# Mutating an antibody Fv against a BlaI/MecI/CopY family regulator

The target is a BlaI/MecI/CopY family transcriptional regulator from Eubacteriales: MEQLSKSEKQIMDTFWNSPQPLPASDLLSACVGRTWKARSVFPLVKKLIEKGVLAEVGCVRRGKTYARTFQPAFSRVEYWAEIIKQEDMDGDQLSELTDLLAQHKRSLDLA

The starting binder, numbered sequentially along its heavy (H:) and light (L:) chains: VH: QVQLVQSGAEVKKPGASVKVSCKASGYTFTNRILHWVRQAPGQGLEWMGRITPGTDRKKYAPRLQDRVTMTRDTSTSTVYMELSSLRSEDTAVYYCARYPISGPEGAYWGQGTTVTVSS VL: DVVMTQSPLSLPVTLGQPASISCKSSQSLQSNEGYNYLNWFQQRPGQSPRRLIYEASKRDSGVPDRFSGSGSGTDFTLKISRVEAEDVGVYYCMQTFLGPHTFGQGTRLEIK

Predicted structure:
């Protein structure tokens, strides 16, 4: 699994936060803190599909035509789990990581 | 080699439920949407719904949405389709299928699971 | 729901002769980018469906070139240039444009 670029991460965060599939044109207004140019929206979506993190799932009416809609292929958590698995960690390092994540979760639960 | 292997035939009474499994192999299970399609004897094909194994998102055919549930188990690369409140018209062969809605990626179908609903 | 209508429903053909199957949709299956979300499937007796054509006209890998698809929007055609004995079965068109995905009624191809 390839890591996401900054622009790709912004787009994927928009899709992960959306309960519904979105057309690419909706990203222009929905992406919080957008740093990528409007003309790049379709090439960026195409690249995310090629990386296997985004999937086309249907079409939605936009005016007189239909636009393609997309959704994440992985959840945010499953994406990061796949990225972590690509690191060459041994069992002790993975146990330490798991403990740190569990400690962080306990901290959030008490807050 | 992509394979979709389904659970065996089922005989059920009206009002019961059936749960059919589909085990995927030969590809990364969470990377592709799986569909369920059924075929009544001597009849055409009916789409029942889809599941996205990587996110657990589902979409069901409106005619079935009150009775169908799709789930997945990523640890076993398996999807499940459960149909409740069975009627005789639910007698069919049930297929799981992996196909893109557009593009050249191959379409793969399970071998089918015969579900018979009779008194 | 998008209604898919096939004709004919029964198609007896002499070996070596051409066959043609029509599929019409109740609305356009074409996106604003020009893709047609129309597929053709073959189901041999006792077997699972097999995709032949995607995007109205593109052959799937391993499908013989005697199979061809054409059409756009609402009107689509599957052609078999020379029917072989192994082509016996039921042919379905299927749209993936809108959910629920829907199929034509099927065309049963038989050898005379």
């Amino acid at each position: 699994m390839e890591q996401l670029s900054k622009s790709e991460k912004q787009i994927m965060d928009t899709f992960w936060n959306s309960p519904q599939p979105l057309p690419a044109s909706d990203l222009l207004s929905a992406c919080v803190g957008r740093t990528w140019k409007a003309r790049s929206v379709f090439p960026l979506v195409k690249k995310l599909i090629e990386k296997g993190v985004l999937a086309e799932v249907g079409c939605v009416r936009r005016g007189k035509t239909y636009a393609r809609t997309f959704q994440p292929a992985f959840s945010r958590v499953e994406y990061w789990a796949e990225i972590i698995k690509q690191e060459d960690m041994d069992g002790d390092q993975l146990s330490e990581l798991t403990d740190l994540l569990a400690q962080h979760k306990r901290s959030l639960d008490l807050a | 080699q992509v394979q979709l292997v389904q659970s065996g035939a089922e005989v059920k009474k009206p009002g019961a439920s059936v749960k059919v499994s589909c085990k995927a192999s030969g590809y990364t299970f969470t990377n592709r949407i799986l569909h369920w399609v059924r075929q009544a004897p001597g009849q055409g094909l009916e789409w029942m719904g889809r599941i996205t194994p990587g996110t657990d998102r589902k979409k069901y055919a409106p005619r079935l949405q009150d009775r169908v549930t799709m789930t997945r188990d990523t640890s076993t690369s398996t999807v499940y389709m459960e149909l409740s409140s069975l009627r005789s018209e639910d007698t069919a062969v049930y297929y799981c299928a992996r196909y893109p809605i557009s593009g050249p990626e191959g379409a793969y179908w399970g071998q089918g699971t015969t579900v018979t609903v009779s008194s | 729901d998008v209604v898919m209508t096939q004709s004919p429903l029964s198609l007896p053909v002499t070996l070596g002769q051409p066959a043609s199957i029509s599929c019409k949709s109740s609305q356009s299956l074409q996106s604003n980018e020009g893709y047609n979300y129309l597929n053709w499937f073959q189901q041999r007796p006792g077997q699972s469906p097999r995709r032949l054509i995607y995007e109205a006209s593109k052959r799937d890998s391993g499908v013989p070139d005697r199979f061809s698809g054409s059409g756009s929007g609402t009107d689509f055609t599957l052609k078999i240039s020379r029917v072989e004995a192994e082509d016996v079965g039921v042919y379905y068109c299927m749209q993936t444009f809108l959910g629920p995905h829907t199929f034509g009624q099927g065309t049963r191809l038989e050898i005379k």

Every structure and binding outcome here is predicted by computation, and none has been measured.

## The heavy and light chain loops

Does H:T30W leave binding intact? No, it is predicted to impair binding. A small polar side chain in CDR-H1 becomes a bulky aromatic one, but neither design can be placed reliably on the target, so contacts offer no explanation. The starting design remains the incumbent, the best so far.

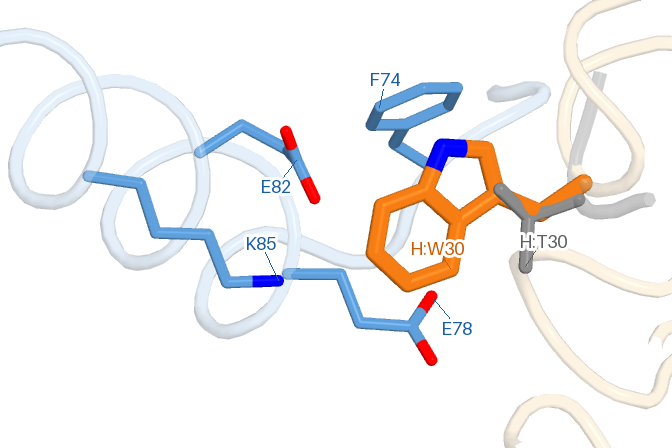
H:T30W near target Phe74, Glu78 and Glu82, with the old side chain gray, the new one orange and target residues blue. Dashes in these pictures mark polar contacts in a single prediction; only those that persist from model to model count as bonds in the text.

Suppose you order the mutant with H:G54D and H:R57E: does it bind better or worse than the incumbent? Worse; predicted binding drops. CDR-H2 becomes more negative and loses a flexible glycine, but without a dependable pose we cannot tell which change matters.

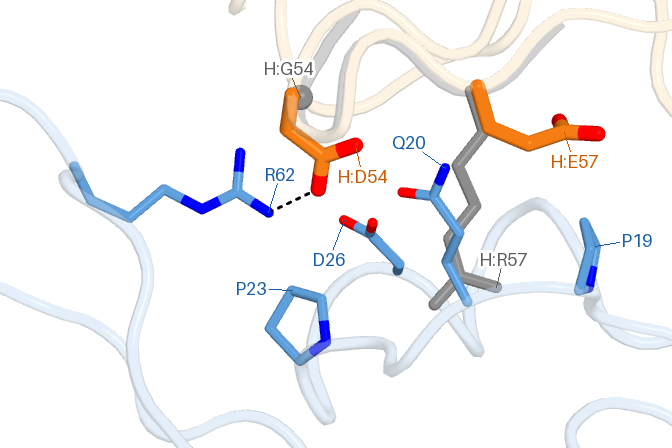
H:G54D and H:R57E near target Pro19, Gln20 and Arg62, with the old binder laid onto the new pose.

How would binding shift if the binder took on L:L98I? It is predicted to stay about the same. This CDR-L3 mutation swaps similar hydrophobic side chains, the pose stays uncertain, and the incumbent stands.

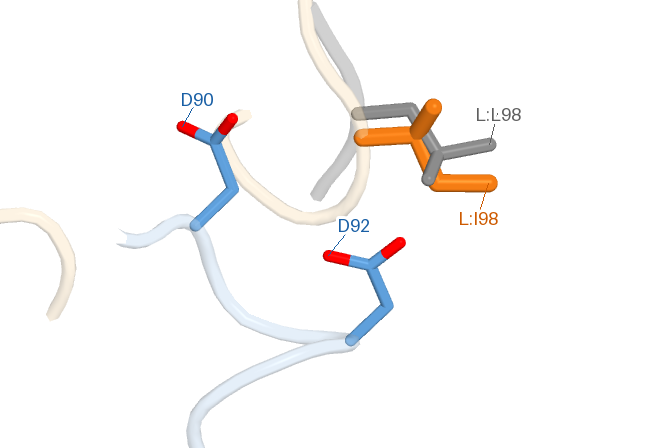
L:L98I near target Asp90 and Asp92, with the old binder laid onto the new pose.

How do H:R50N and L:N32G alter the interaction? The modelled interaction is diminished. CDR-H2 loses a positive charge and CDR-L1 an amide side chain, though no trustworthy structure shows what either touches.

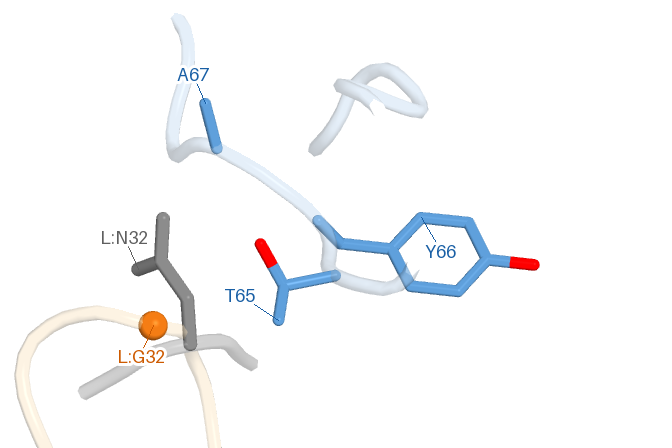
L:N32G beside target Thr65, Tyr66 and Ala67.

How would you characterise the effect of H:R50F? Unfavourable: computed binding suffers, again with no reliable pose. This mutation comes alone, suggesting that an aromatic ring cannot replace the charge or reach of H:Arg50.

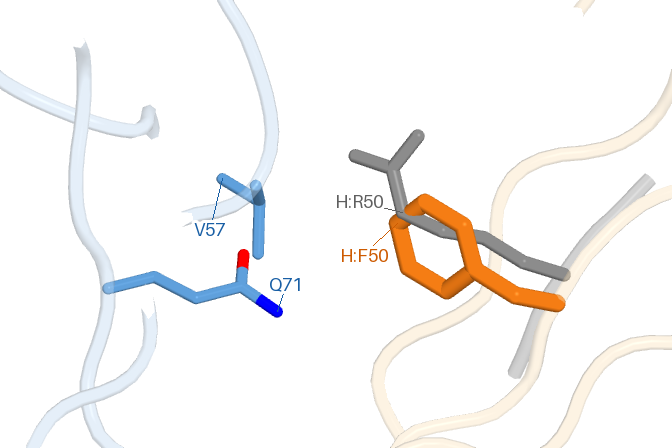
H:R50F beside target Val57 and Gln71.

Do H:T30N, H:P100V and H:S102N together leave binding intact? Yes, and they are predicted to improve it, making this mutant the incumbent.

A credible pose now emerges. H:Asn30 rests against target Phe74 and hydrogen-bonds to target Glu78, a natural pairing of an amide donor with a carboxylate. In CDR-H3, H:Val100 makes no lasting contact, while H:Asn102 only grazes target Glu56 and Arg68. H:Asn30 has the most visible role, but the credit belongs to the group.

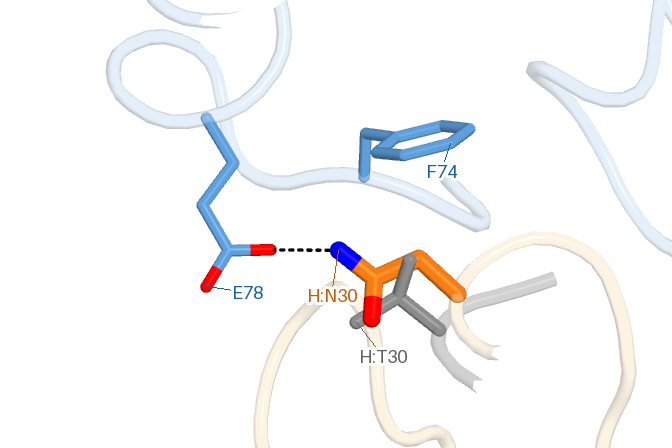
H:T30N beside target Phe74 and Glu78.

If you order L:P100T next, should you expect better or worse binding? Far better; predicted binding improves greatly, and the mutant becomes the incumbent.

Neither proline nor threonine at this CDR-L3 position keeps contact with the target, so look elsewhere. H:Arg50 now lies against target Val57, and L:Glu33 goes from simply touching target Arg68 to forming a salt bridge with it. H:Ile101 loses contact with target Gly58. Replacing the rigid proline may let the neighbouring loops settle into a better fit.

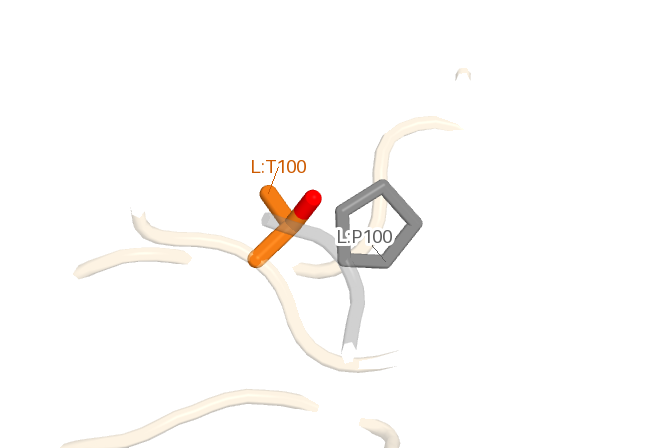
L:P100T, with no target residue close enough to be drawn.

## Along the target's strands

How would binding shift with H:I33M, H:R57F and L:N32V? It is predicted to weaken sharply, and the pose becomes unreliable.

In the incumbent, H:Ile33 only brushes target Ala55, Val57 and Gln71. H:Arg57 hydrogen-bonds to the backbone of target Ser18 and leans on target Pro72. L:Asn32 lies along target Thr65, Tyr66 and Ala67, bonding backbone to backbone with that tyrosine. Phenylalanine lacks arginine's side-chain donors, and branched valine might disturb the backbone pairing, but their effects cannot be separated.

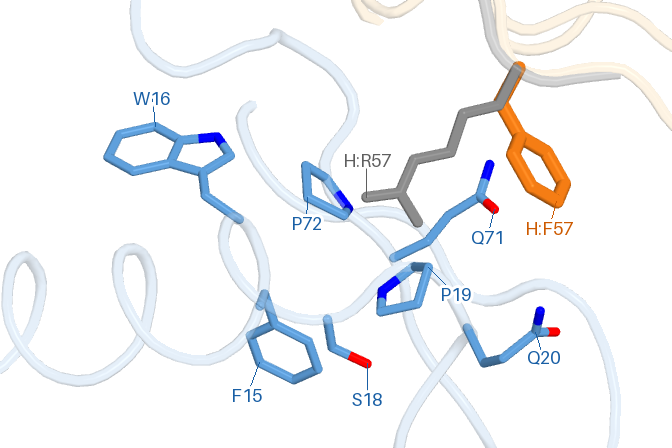
H:R57F near target Ser18, Pro19 and Pro72, with the mutant laid onto the incumbent's pose.

What does H:N102E do to the interaction? The predicted interaction is diminished. In the incumbent, H:Asn102 hydrogen-bonds to target Glu56, whereas glutamate puts a negative charge beside that same carboxylate. Trading a hydrogen bond for repulsion is the likely cause.

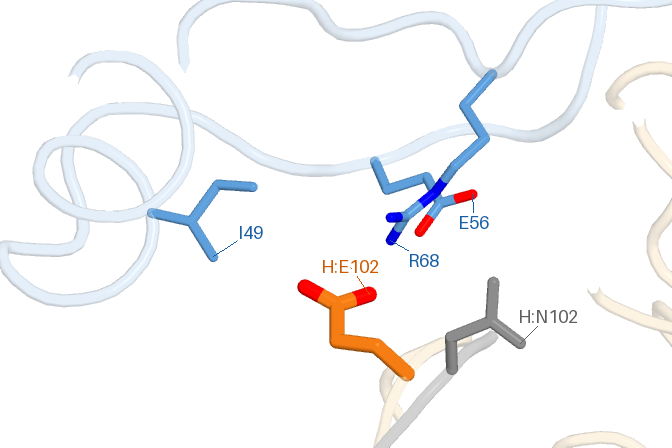
H:N102E among target Ile49, Glu56 and Arg68.

How should we characterise L:F97M? Neutral: modelled binding is about the same, and the incumbent stays. Like phenylalanine, methionine at this CDR-L3 position nestles against target Cys59 and Tyr66 and keeps the backbone hydrogen bond with that cysteine. L:Gln27 gains a hydrogen bond to target Tyr66, without a net benefit. An aromatic ring therefore seems dispensable here.

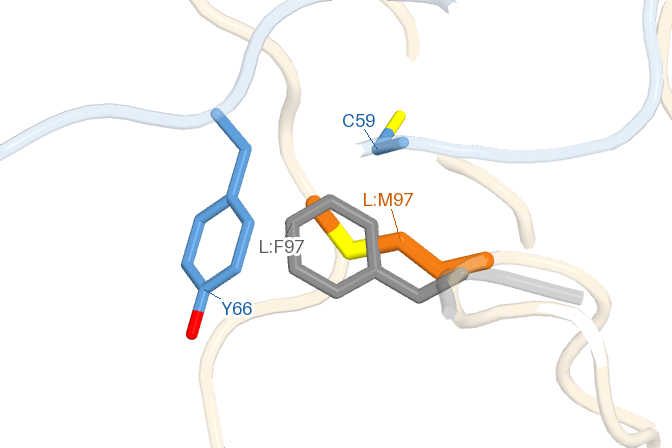
L:F97M beside target Cys59 and Tyr66.

Does binding survive H:R50G, H:T55E and L:F97D intact? No, it is predicted to be severely impaired, and no dependable pose remains.

Glycine removes the side chain that meets target Val57. The other mutations put charges where H:Thr55 fits against target Pro72, Ala73 and Phe74, and where L:Phe97 meets target Cys59 and Tyr66. Burying carboxylates on these largely nonpolar surfaces is probably costly, though no single mutation can be blamed.

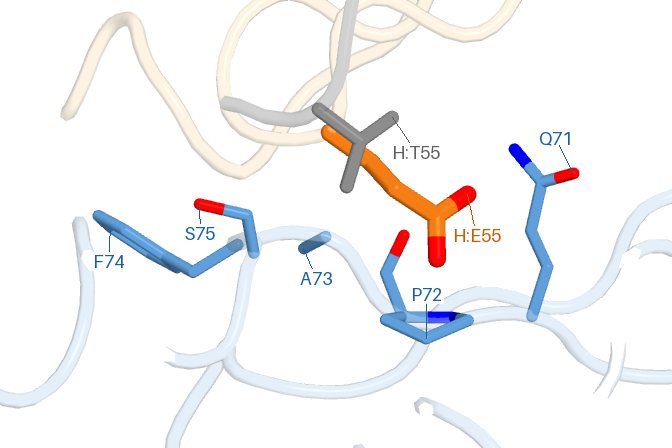
H:T55E near target Pro72, Ala73 and Phe74, with the mutant laid onto the incumbent's pose.

## Around target Phe74 and Ser75

Would an order for H:G54Y get you a better or worse binder? Far worse; computed binding drops steeply.

H:Gly54 makes a backbone hydrogen bond with target Ser75, which tyrosine gives up to lie against target Glu78. The salt bridge from H:Arg72 to that glutamate also disappears. H:Thr55 trades contact with target Ala73 for target Ser75, and L:Glu33 gains packing against target Arg68. The close backbone approach probably leaves too little room for a large side chain.

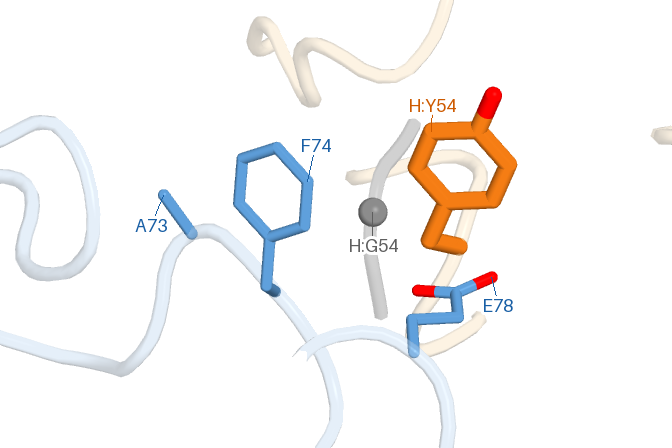
H:G54Y beside target Ala73, Phe74 and Glu78.

Which way would binding move with H:T55V and L:F97Q? It is expected to weaken greatly.

H:Val55 still touches target Pro72 and Phe74 but exchanges target Ala73 for Ser75. Nearby, H:Thr52 loses target Ala73 and H:Arg57 loses target Pro72. L:Gln97 keeps the phenylalanine's contacts, and L:Gln27 again bonds to target Tyr66. Losing the threonine hydroxyl may shift CDR-H2, or glutamine may be too polar for its site, but these modest contact changes do not fully explain so large a loss.

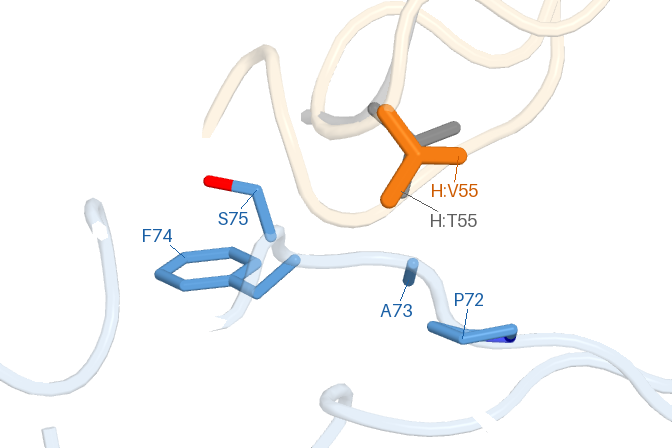
H:T55V beside target Pro72, Ala73, Phe74 and Ser75.

## Around target Glu56, Tyr66 and Glu78

How do H:I101V and H:G106P alter the interaction? The modelled interaction is enhanced, and this mutant becomes the incumbent. H:Val101 sits against target Glu56 and Val57 just as isoleucine does, and neither H:Gly106 nor H:Pro106 holds a contact. The contacts leave the gain unexplained, although proline might stiffen CDR-H3 in a useful shape.

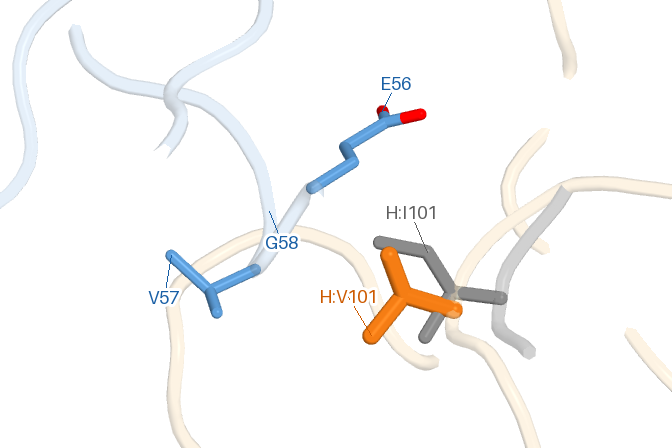
H:I101V beside target Glu56, Val57 and Gly58.

How would you describe the combined effect of H:N102K, L:E33Q and L:Y37E? Very unfavourable: predicted binding suffers badly, and the pose is no longer trustworthy.

Lysine might seem a good replacement for the asparagine bonded to target Glu56. But neutral L:Gln33 cannot form the salt bridge to target Arg68. The mutant also loses L:Tyr37, which hydrogen-bonds to target Glu56 and Arg68 and rests on target Glu56 and Cys59. Disrupting this network plausibly explains the loss, and the effect of lysine alone remains unknown.

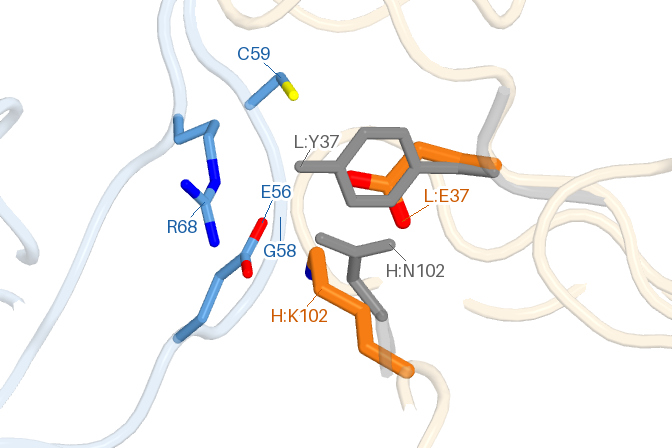
H:N102K and L:Y37E near target Glu56, Cys59 and Arg68, with the mutant laid onto the incumbent's pose.

Do H:N30D and L:F97W leave binding intact? No, they are predicted to impair it greatly.

H:Asp30 still touches target Phe74, but loses the hydrogen bond to target Glu78 and brings a like charge close to target Glu78 and Glu82. L:Trp97 stays against target Cys59 and Tyr66 but loses the backbone bond, perhaps because of its bulk. Also lost are the H:Asn102 bond to target Glu56, the L:Glu33 salt bridge to target Arg68 and the L:Leu98 contact with target Tyr66. Repulsion and crowding may both contribute.

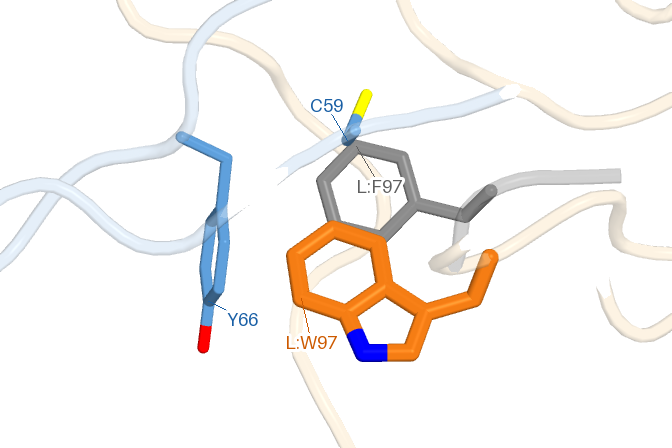
L:F97W beside target Cys59 and Tyr66.

## The whole interface

The best design carries H:T30N, H:P100V, H:I101V, H:S102N, H:G106P and L:P100T. Its interface is modelled with confidence, and it is predicted to bind far better than the starting design.

Its sequence is: VH: QVQLVQSGAEVKKPGASVKVSCKASGYTFNNRILHWVRQAPGQGLEWMGRITPGTDRKKYAPRLQDRVTMTRDTSTSTVYMELSSLRSEDTAVYYCARYVVNGPEPAYWGQGTTVTVSS VL: DVVMTQSPLSLPVTLGQPASISCKSSQSLQSNEGYNYLNWFQQRPGQSPRRLIYEASKRDSGVPDRFSGSGSGTDFTLKISRVEAEDVGVYYCMQTFLGTHTFGQGTRLEIK

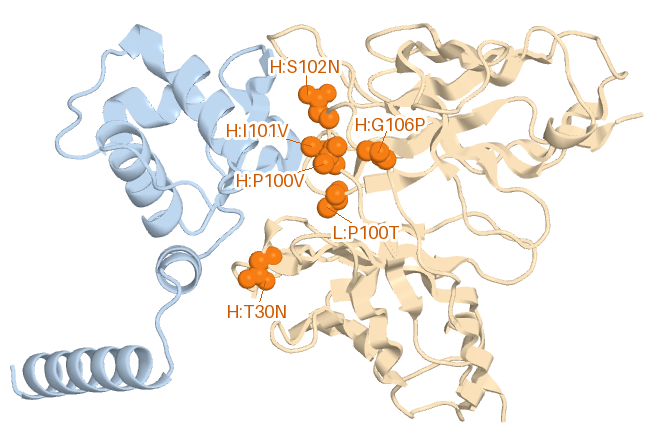
The whole complex, with the target pale blue, the binder pale orange and the side chains that differ from the start as orange spheres.

So what does this target want? Around target Phe74 and Glu78, the predictions favour a neutral hydrogen-bond donor, H:Asn30, and a close-fitting CDR-H2 with tiny H:Gly54 and small, polar H:Thr55. They also favour keeping the long side chains of H:Arg50 and H:Arg57, which reach target Val57 and Ser18 respectively.

Along the strands, they favour H:Asn102, L:Glu33 and L:Tyr37 as polar partners for target Glu56 and Arg68, with hydrophobic H:Val101 alongside. L:Asn32 and L:Phe97 pair with the target's backbone, and methionine serves about as well as that phenylalanine. Positions with no direct contact also deserve attention, as L:Thr100 shows.

The predictions argue against acidic side chains beside target Glu56 and against bulk in place of H:Gly54. Less certainly, since these mutations come in groups, they also discourage an acid near target Glu78, charges on the nonpolar patches, and polar or oversized replacements for L:Phe97.